A minibinder on the strands and helices of PqqD

The binder covered an exposed strand edge of bacterial PqqD, a protein of pyrroloquinoline quinone biosynthesis, along with a neighbouring hairpin and part of the adjoining helices. The 68-residue minibinder laid its own strand along that edge and set its second and third helices against the hairpin side.

Target sequence: MLKSGQAFLQQRFRKDPDFVYRRIAQECLVVPIRHQVGDLNYIYVLNPVADRIWELLDGQNTVQEIRDRLLAEFKATAQEVEQDLREFLEQLVEIGGIKEA

Starting binder sequence: MNIEEFENYEEIFEFPITDDEEELVDRIVEFIVKEREKRGEPLPMPVSELREELLEFVREVKELLAEQ

In silico complex, binder last:
């Protein structure tokens, strides 16, 4: 699961290879093919920031490296980005979209 | 307001895949149109084209799910 503090910042995550990803009208759509919630499959639409984080979840970047890239691209404090990133990664783990690498 | 500029930071939106493909597609189209309006970003294509592409995608996904 997600660790805390500095241990969290050193974690790496990879996408589940069974996700379908498509960009339609410049919007990012993702579908977990082998994971259901309440016996249903879902289409997820990622907003632009979520889309960017999704791209960076490559099994190689640490959480810290993702944070640093987001800070370079968006106006936010490091604490804001770290908190939002933790919450988002928890959501992605819950829907089966990512695993610790 | 700096904090408010990032209020909808890192969000995902979910749409359950149901048997009524056209209703599902219509909901996603409506969502995309509304979200792009909020962001001040025009659609890069006519709404009818967006709908057709989404319908093709939904059908492709359902075929993949059926193969599981």
């Amino acid at each position: 699961m997600l660790k805390s503090g500095q241990a969290f910042l050193q974690q790496r995550f990879r996408k589940d290879p069974d996700f379908v990803y498509r960009r339609i009208a410049q919007e990012c759509l993702v579908v977990p093919i082998r994971h259901q919630v309440g016996d249903l499959n879902y289409i997820y639409v990622l907003n632009p920031v979520a889309d960017r984080i999704w791209e960076l979840l490559d099994g190689q970047n640490t959480v810290q490296e993702i944070r640093d890239r987001l800070l370079a691209e968006f106006k936010a404090t490091a604490q804001e980005v770290e908190q939002d990133l933790r919450e988002f990664l928890e959501q992605l783990v819950e829907i089966g979209g990512i695993k610790e690498a | 307001m700096n904090i408010e500029e990032f209020e909808n930071y890192e969000e995902i939106f979910e749409f359950p895949i149901t048997d009524d493909e056209e209703e599902l597609v219509d909901r996603i189209v409506e969502f995309i149109v509304k979200e792009r309006e909020k962001r001040g970003e025009p659609l890069p294509m006519p709404v009818s084209e967006l709908r057709e592409e989404l319908l093709e995608f939904v059908r492709e996904v359902k075929e993949l799910l059926a193969e599981q």

All structures and binding effects described here came from prediction rather than measurement. Each candidate carried binder mutations made on the best design so far, called the template, and was compared with it.

Predicted binding after E11F, F57W and V61T was about unchanged. Just before the binder's strand, F11 kept the backbone hydrogen bond to target N47 and reached A50, D84, E87 and F88. In the third helix, W57 covered the same largely nonpolar target patch as phenylalanine (V20, R22, I24, L29, V31 and I43), and T61 still met V31. A salt bridge to target R22 disappeared, so gains and losses may have cancelled. The starting design remained the template.

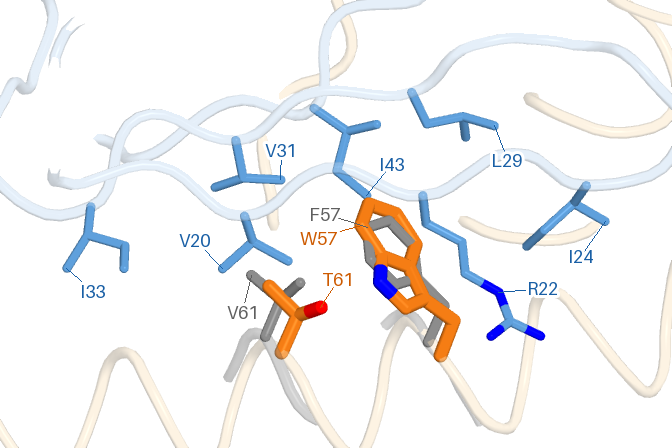
F57W and V61T near target V20, R22, I24, L29, V31 and I43, with old side chains gray, new ones orange and target residues blue. These views use one predicted model apiece and draw its polar contacts as dashes; a bond that most other predictions lack is treated as absent in the text.

The F31L and R36A candidate was expected to bind about as tightly as the template, and was set aside. In the second helix, L31 still touched target V45. Alanine gave up the arginine's hydrogen bonds to target A25 and Q26 and its salt bridge with E27. These links seemed dispensable, perhaps because binder R39 also paired with E27.

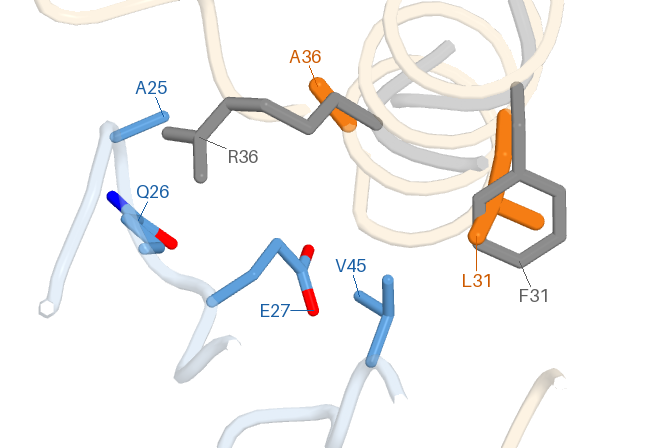
R36A and F31L with target A25, Q26, E27 and V45.

With E60I and L64Q, both in the third helix, the binder was predicted to perform like the template, which stayed. Isoleucine removed the salt bridge to target R22, while residue 64 only grazed target V20 and I33 in either form. Exposed ion pairs often contribute little, since water competes for both charges.

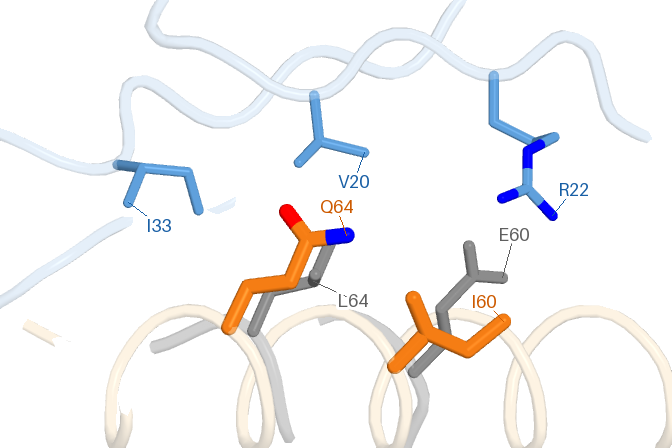
L64Q and E60I with target V20, R22 and I33.

For E11M and V61I, the model expected binding to rise. The side chain of E11 had met only target N47. Methionine kept that contact and the backbone bond, and extended to V49, A50, I53, D84 and F88. A flexible, uncharged chain plausibly suited this partly nonpolar site better than a carboxylate near D84. Meanwhile I61, one carbon larger than valine, added target V20 to V31. Neither mutation could be credited alone, and both entered the new template.

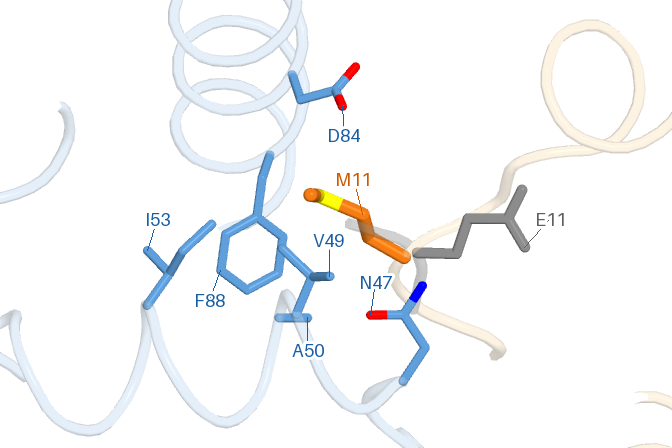
E11M with target N47, V49, A50, I53, D84 and F88.

Introduced together, M11F, E14D and I17K were a predicted setback and were dropped. The binder shifted on the target, taking F11 away from the methionine's site. D14 lost the glutamate's contacts with target Y42 and Y44, and K17 lost both the backbone bond to N41 and the packing against N41, Y42 and I43. Phenylalanine had fitted at 11 before, so suspicion fell more on the other two, particularly the charge replacing a packed isoleucine.

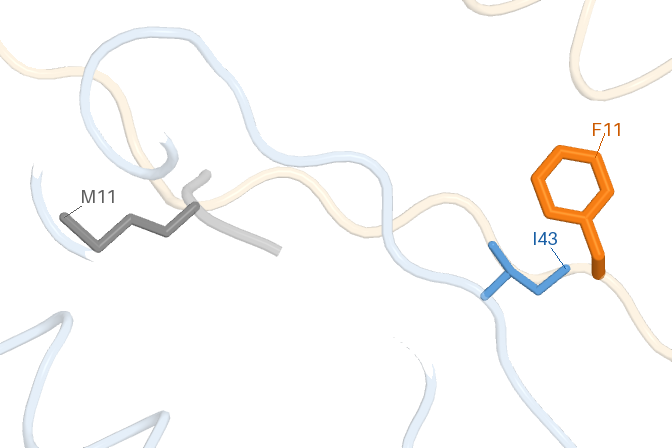
M11F near target I43, with the old binder laid onto the new pose.

Predicted affinity with F15M, P16Y and F57S was severely compromised, and the template stood. No reliable arrangement of the complex emerged, leaving only the old contacts as clues. F15 had paired with target I43 and leaned on V45, P16 had rested on Y42, and F57 had spanned the hairpin face. Serine could hardly replace that ring, although the two strand mutations may have mattered as much.

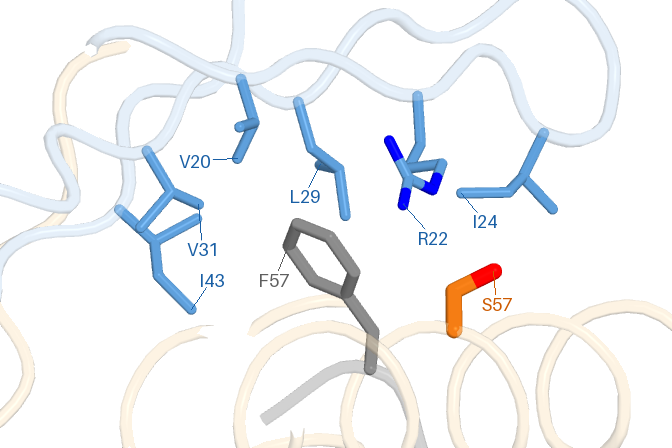
F57S with target V20, R22, I24, L29, V31 and I43.

After P16H, I17V and L64E, computed binding was reduced, and the candidate was discarded. The binder again moved. H16 turned from target Y42 to D39 and L40, V17 merely brushed N41, and M11 lost its backbone bond to N47. E64 still touched target I33. Altering the end of the strand had apparently disturbed its alignment.

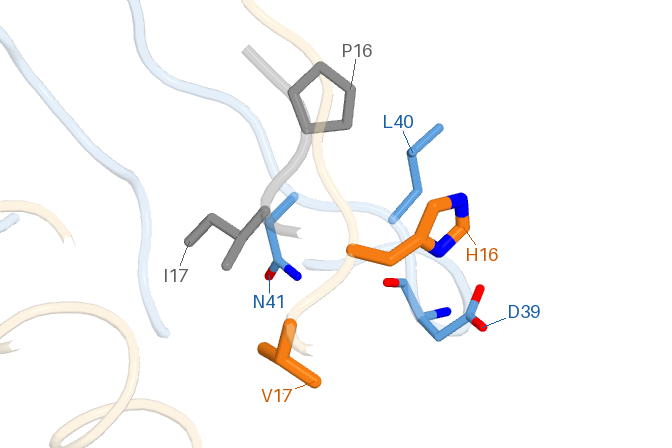
P16H and I17V with target D39, L40 and N41, the old binder laid onto the new pose.

One would have expected the R39M, L43Y and L50Q candidate to bind far more weakly than the template, which was retained. Methionine at 39, in the second helix, lost the salt bridge to target E27 and the contact with P48. Y43, in the following loop, found no lasting partner, while Q50 in the third helix touched target A25. Losing the charge pair may have hurt, but the two leucines, which had hardly met the target, could also have supported the binder's fold.

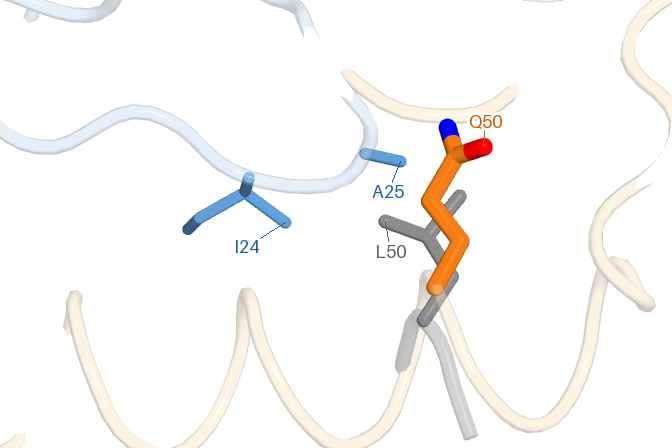
L50Q with target I24 and A25.

The L54K, V58A and L65V candidate fell far below the template in the predictions and yielded no dependable complex. L54 had lain against target I24, V58 had skimmed I43, and L65 had touched I33 and N41. Adding a charge and shortening two side chains probably eroded the nonpolar face of the third helix. None was kept.

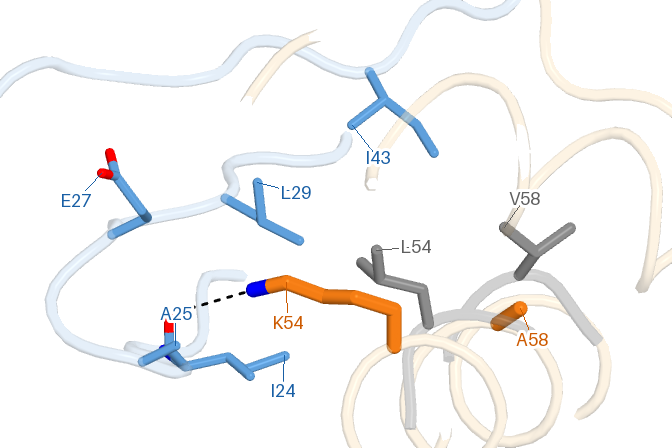
L54K and V58A with target I24, A25, E27, L29 and I43.

Under M11L, I12M and E53R, binding was expected to hold, and the template did not change. L11 kept the backbone bond to target N47 and touched V49, D84 and F88. On the strand, M12 preserved the isoleucine's contacts with target Y44, L46, F88 and Q91 and added I95. Residue 53 only brushed target I24 with either charge. The two packed positions seemed to accept similar aliphatic chains.

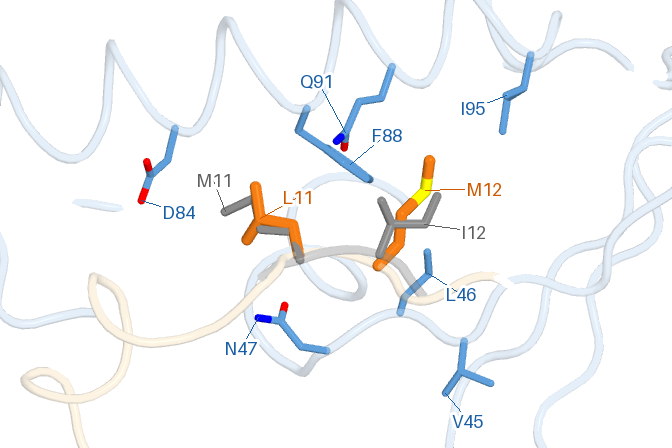
M11L and I12M with target V45, L46, N47, D84, F88, Q91 and I95.

The combination of E10T, I32T and I61T was a modelled loss for binding and was not adopted. T10 retained a backbone bond to target N47, and T32 still met E27, but T61 kept only V31 and let go of V20. Replacing two isoleucines with a smaller, polar residue likely weakened the packing. Threonine at 61 had been tolerated earlier, though in place of the smaller valine.

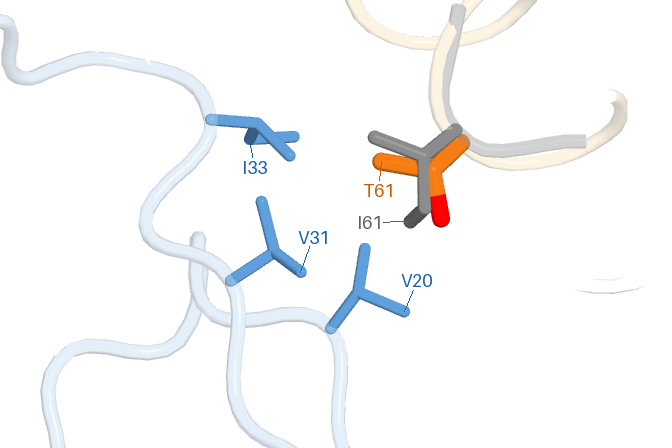
I61T with target V20, V31 and I33.

With Y9D, L50Y and I61M, predicted affinity improved. Where leucine had only grazed the target's hairpin tip, Y50 lay across I24, A25 and E27, a stretch suited to a broad ring with a polar rim. M61 retained target V20 and V31, and binder Q68 gained a hydrogen bond to the R34 backbone. D9 made no lasting contact, but the tyrosine had made little. Y50 offered the most visible explanation, though it was never isolated. All three passed into the new template.

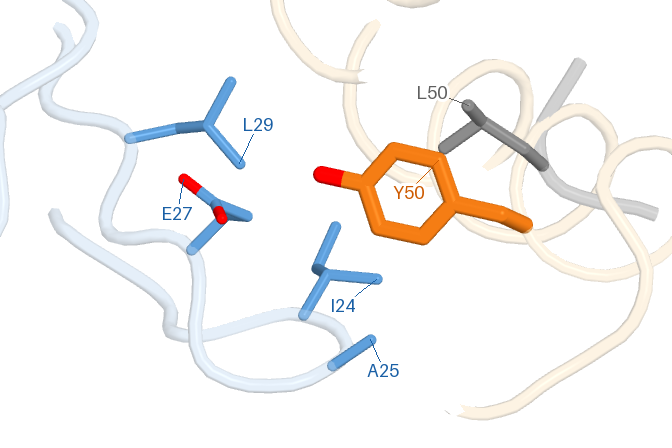
L50Y with target I24, A25, E27 and L29.

Computed binding after I3Y, F15Y and L54W was lower, so the template stayed. In the first helix, Y3 exchanged target K75 for a broad patch including V49, F74 and V81, and hydrogen-bonded to D84. W54 spread from target L29 to R22, R23, I24 and E27, while Y15 kept the phenylalanine's contacts. These richer contacts did not explain the decline. Crowding or a poorly placed hydroxyl was possible.

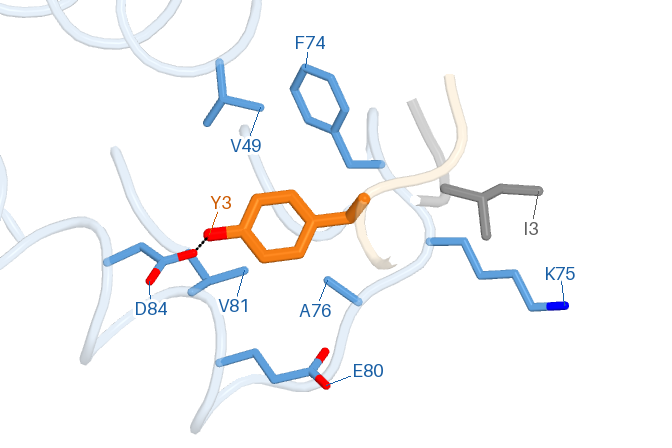
I3Y with target V49, F74, K75, A76, E80, V81 and D84.

The N8D, F31L and L54E candidate was expected to bind much like the template and did not replace it. D8, in the loop before the strand, approached the like-charged target E87, and L31 lost V45. E54 touched target I24 and L29, presumably through its methylene groups. Position 54 could therefore carry a charge, which argued against blaming the earlier lysine's polarity alone.

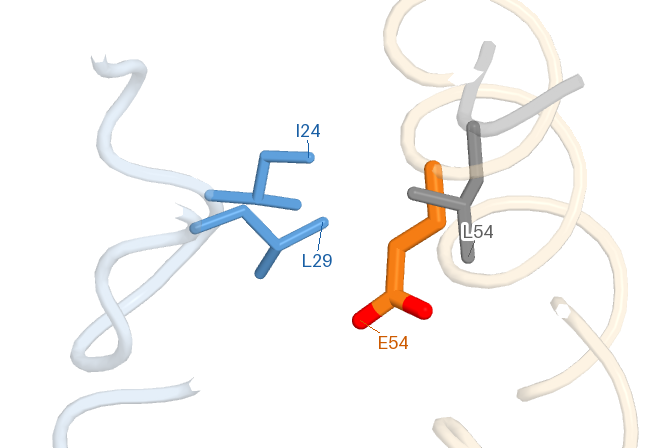
L54E with target I24 and L29.

Given M11R, F13K and E14G, the binder matched the template in the predictions, and nothing was carried forward. R11 traded contacts with target V49 and A50 for salt bridges with D84 and E87, while still touching F88. K13 preserved the backbone pairing with target V45, and G14 largely gave up Y42 and Y44. The site around residue 11 seemed to offer both nonpolar surface and an acidic rim, and a side chain could use either.

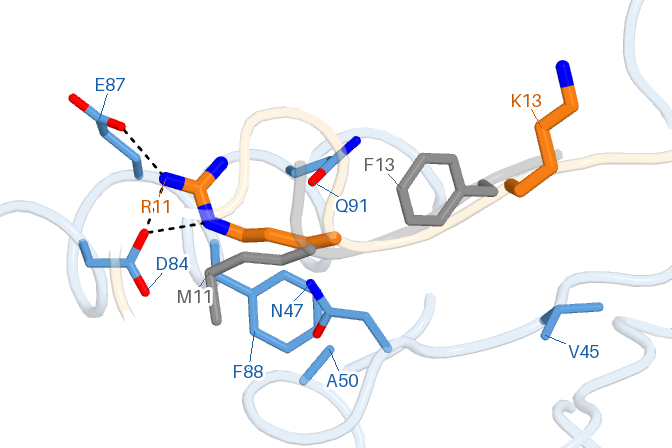
M11R and F13K with target V45, N47, A50, D84, E87, F88 and Q91.

For E5P and M61I, the model expected binding to fall, and both were rejected. I61 touched target I33 as well as V20 and V31, but binder F57 lost I24 and Q68 lost its bond to R34. Residue 5 had scarcely met the target, yet proline could have disrupted the first helix. The result did not establish that methionine was superior at 61.

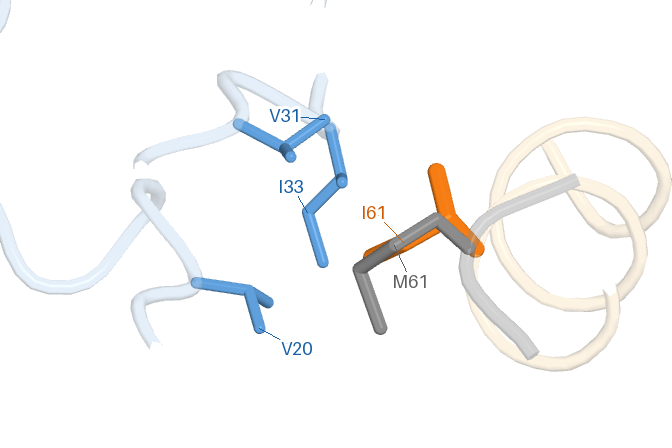
M61I with target V20, V31 and I33.

Together, I3P and E14G were predicted to be neutral, leaving the template in place. P3 lost target K75, and G14 again only skimmed Y42, I43 and Y44. A second neutral result with glycine suggested that the side chain at 14 contributed little.

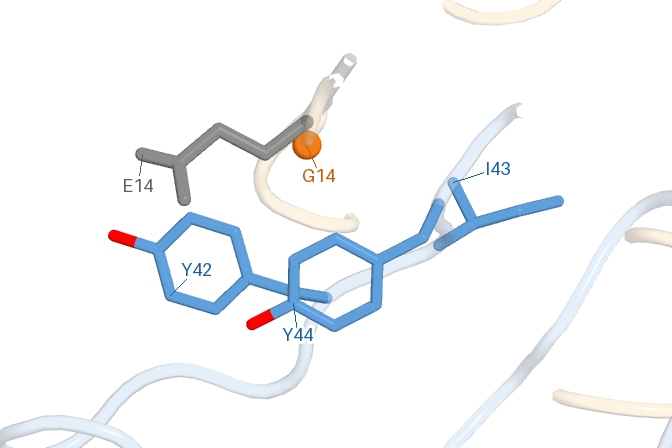
E14G with target Y42, I43 and Y44.

Modelled affinity with E7D and E53R was essentially unaltered, and the template was kept. D7, in the loop after the first helix, brushed target N47 and D84, where glutamate had made no lasting contact. R53 touched target I24 as glutamate had, consistent with a contact indifferent to charge.

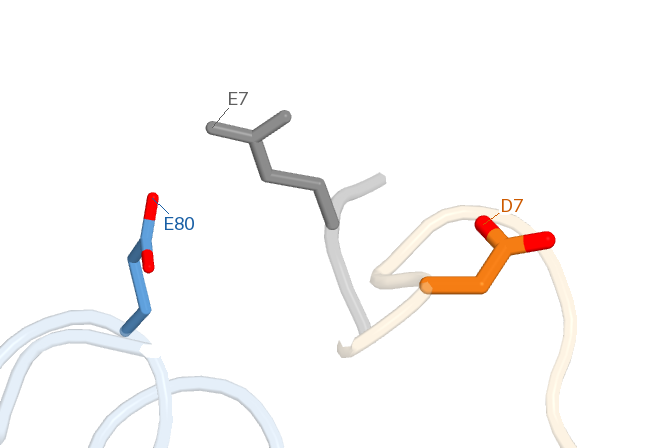
E7D with target E80.

After F6T, I17L and F31I, predicted binding stayed about level, and the template remained. T6 abandoned target V49, E80 and D84, and I31 lost V45, so neither aromatic contact appeared essential. L17 preserved the backbone bond to target N41 and the packing on N41, Y42 and I43, which the candidates bearing lysine or valine had lost.

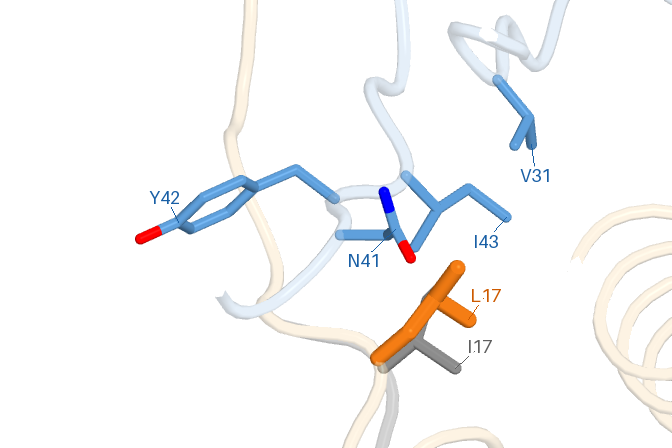
I17L with target V31, N41, Y42 and I43.

The best design overall carried Y9D, E11M, L50Y and V61M. It was predicted to bind better than the starting design, with a confidently modelled interface.

Final binder sequence: MNIEEFENDEMIFEFPITDDEEELVDRIVEFIVKEREKRGEPLPMPVSEYREELLEFVREMKELLAEQ

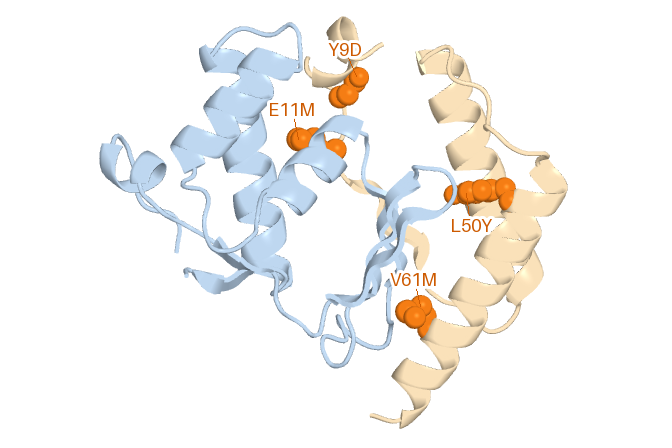
The whole final complex, with the target pale blue, the binder pale orange and side chains that differ from the start as orange spheres.

The predictions favored a binder whose residues 11, 13, 15 and 17 paired through the backbone with target N47, V45, I43 and N41. Along that stretch they favored methionine at 11, with leucine or arginine tolerated, an aliphatic chain at 12 against target Y44, L46 and F88, and isoleucine or leucine at 17. F15 and P16 were safest left alone. On the target's hairpin, they favored a large aromatic at 57, tyrosine at 50, and methionine or isoleucine at 61, with binder R39 facing target E27.

Because mutations came in groups, these preferences remained inferences. The predictions argued against disturbing the end of the strand, thinning the nonpolar face of the third helix, or adding bulk merely to multiply contacts. They left more freedom at binder positions 13, 14, 31, 36, 53 and 60.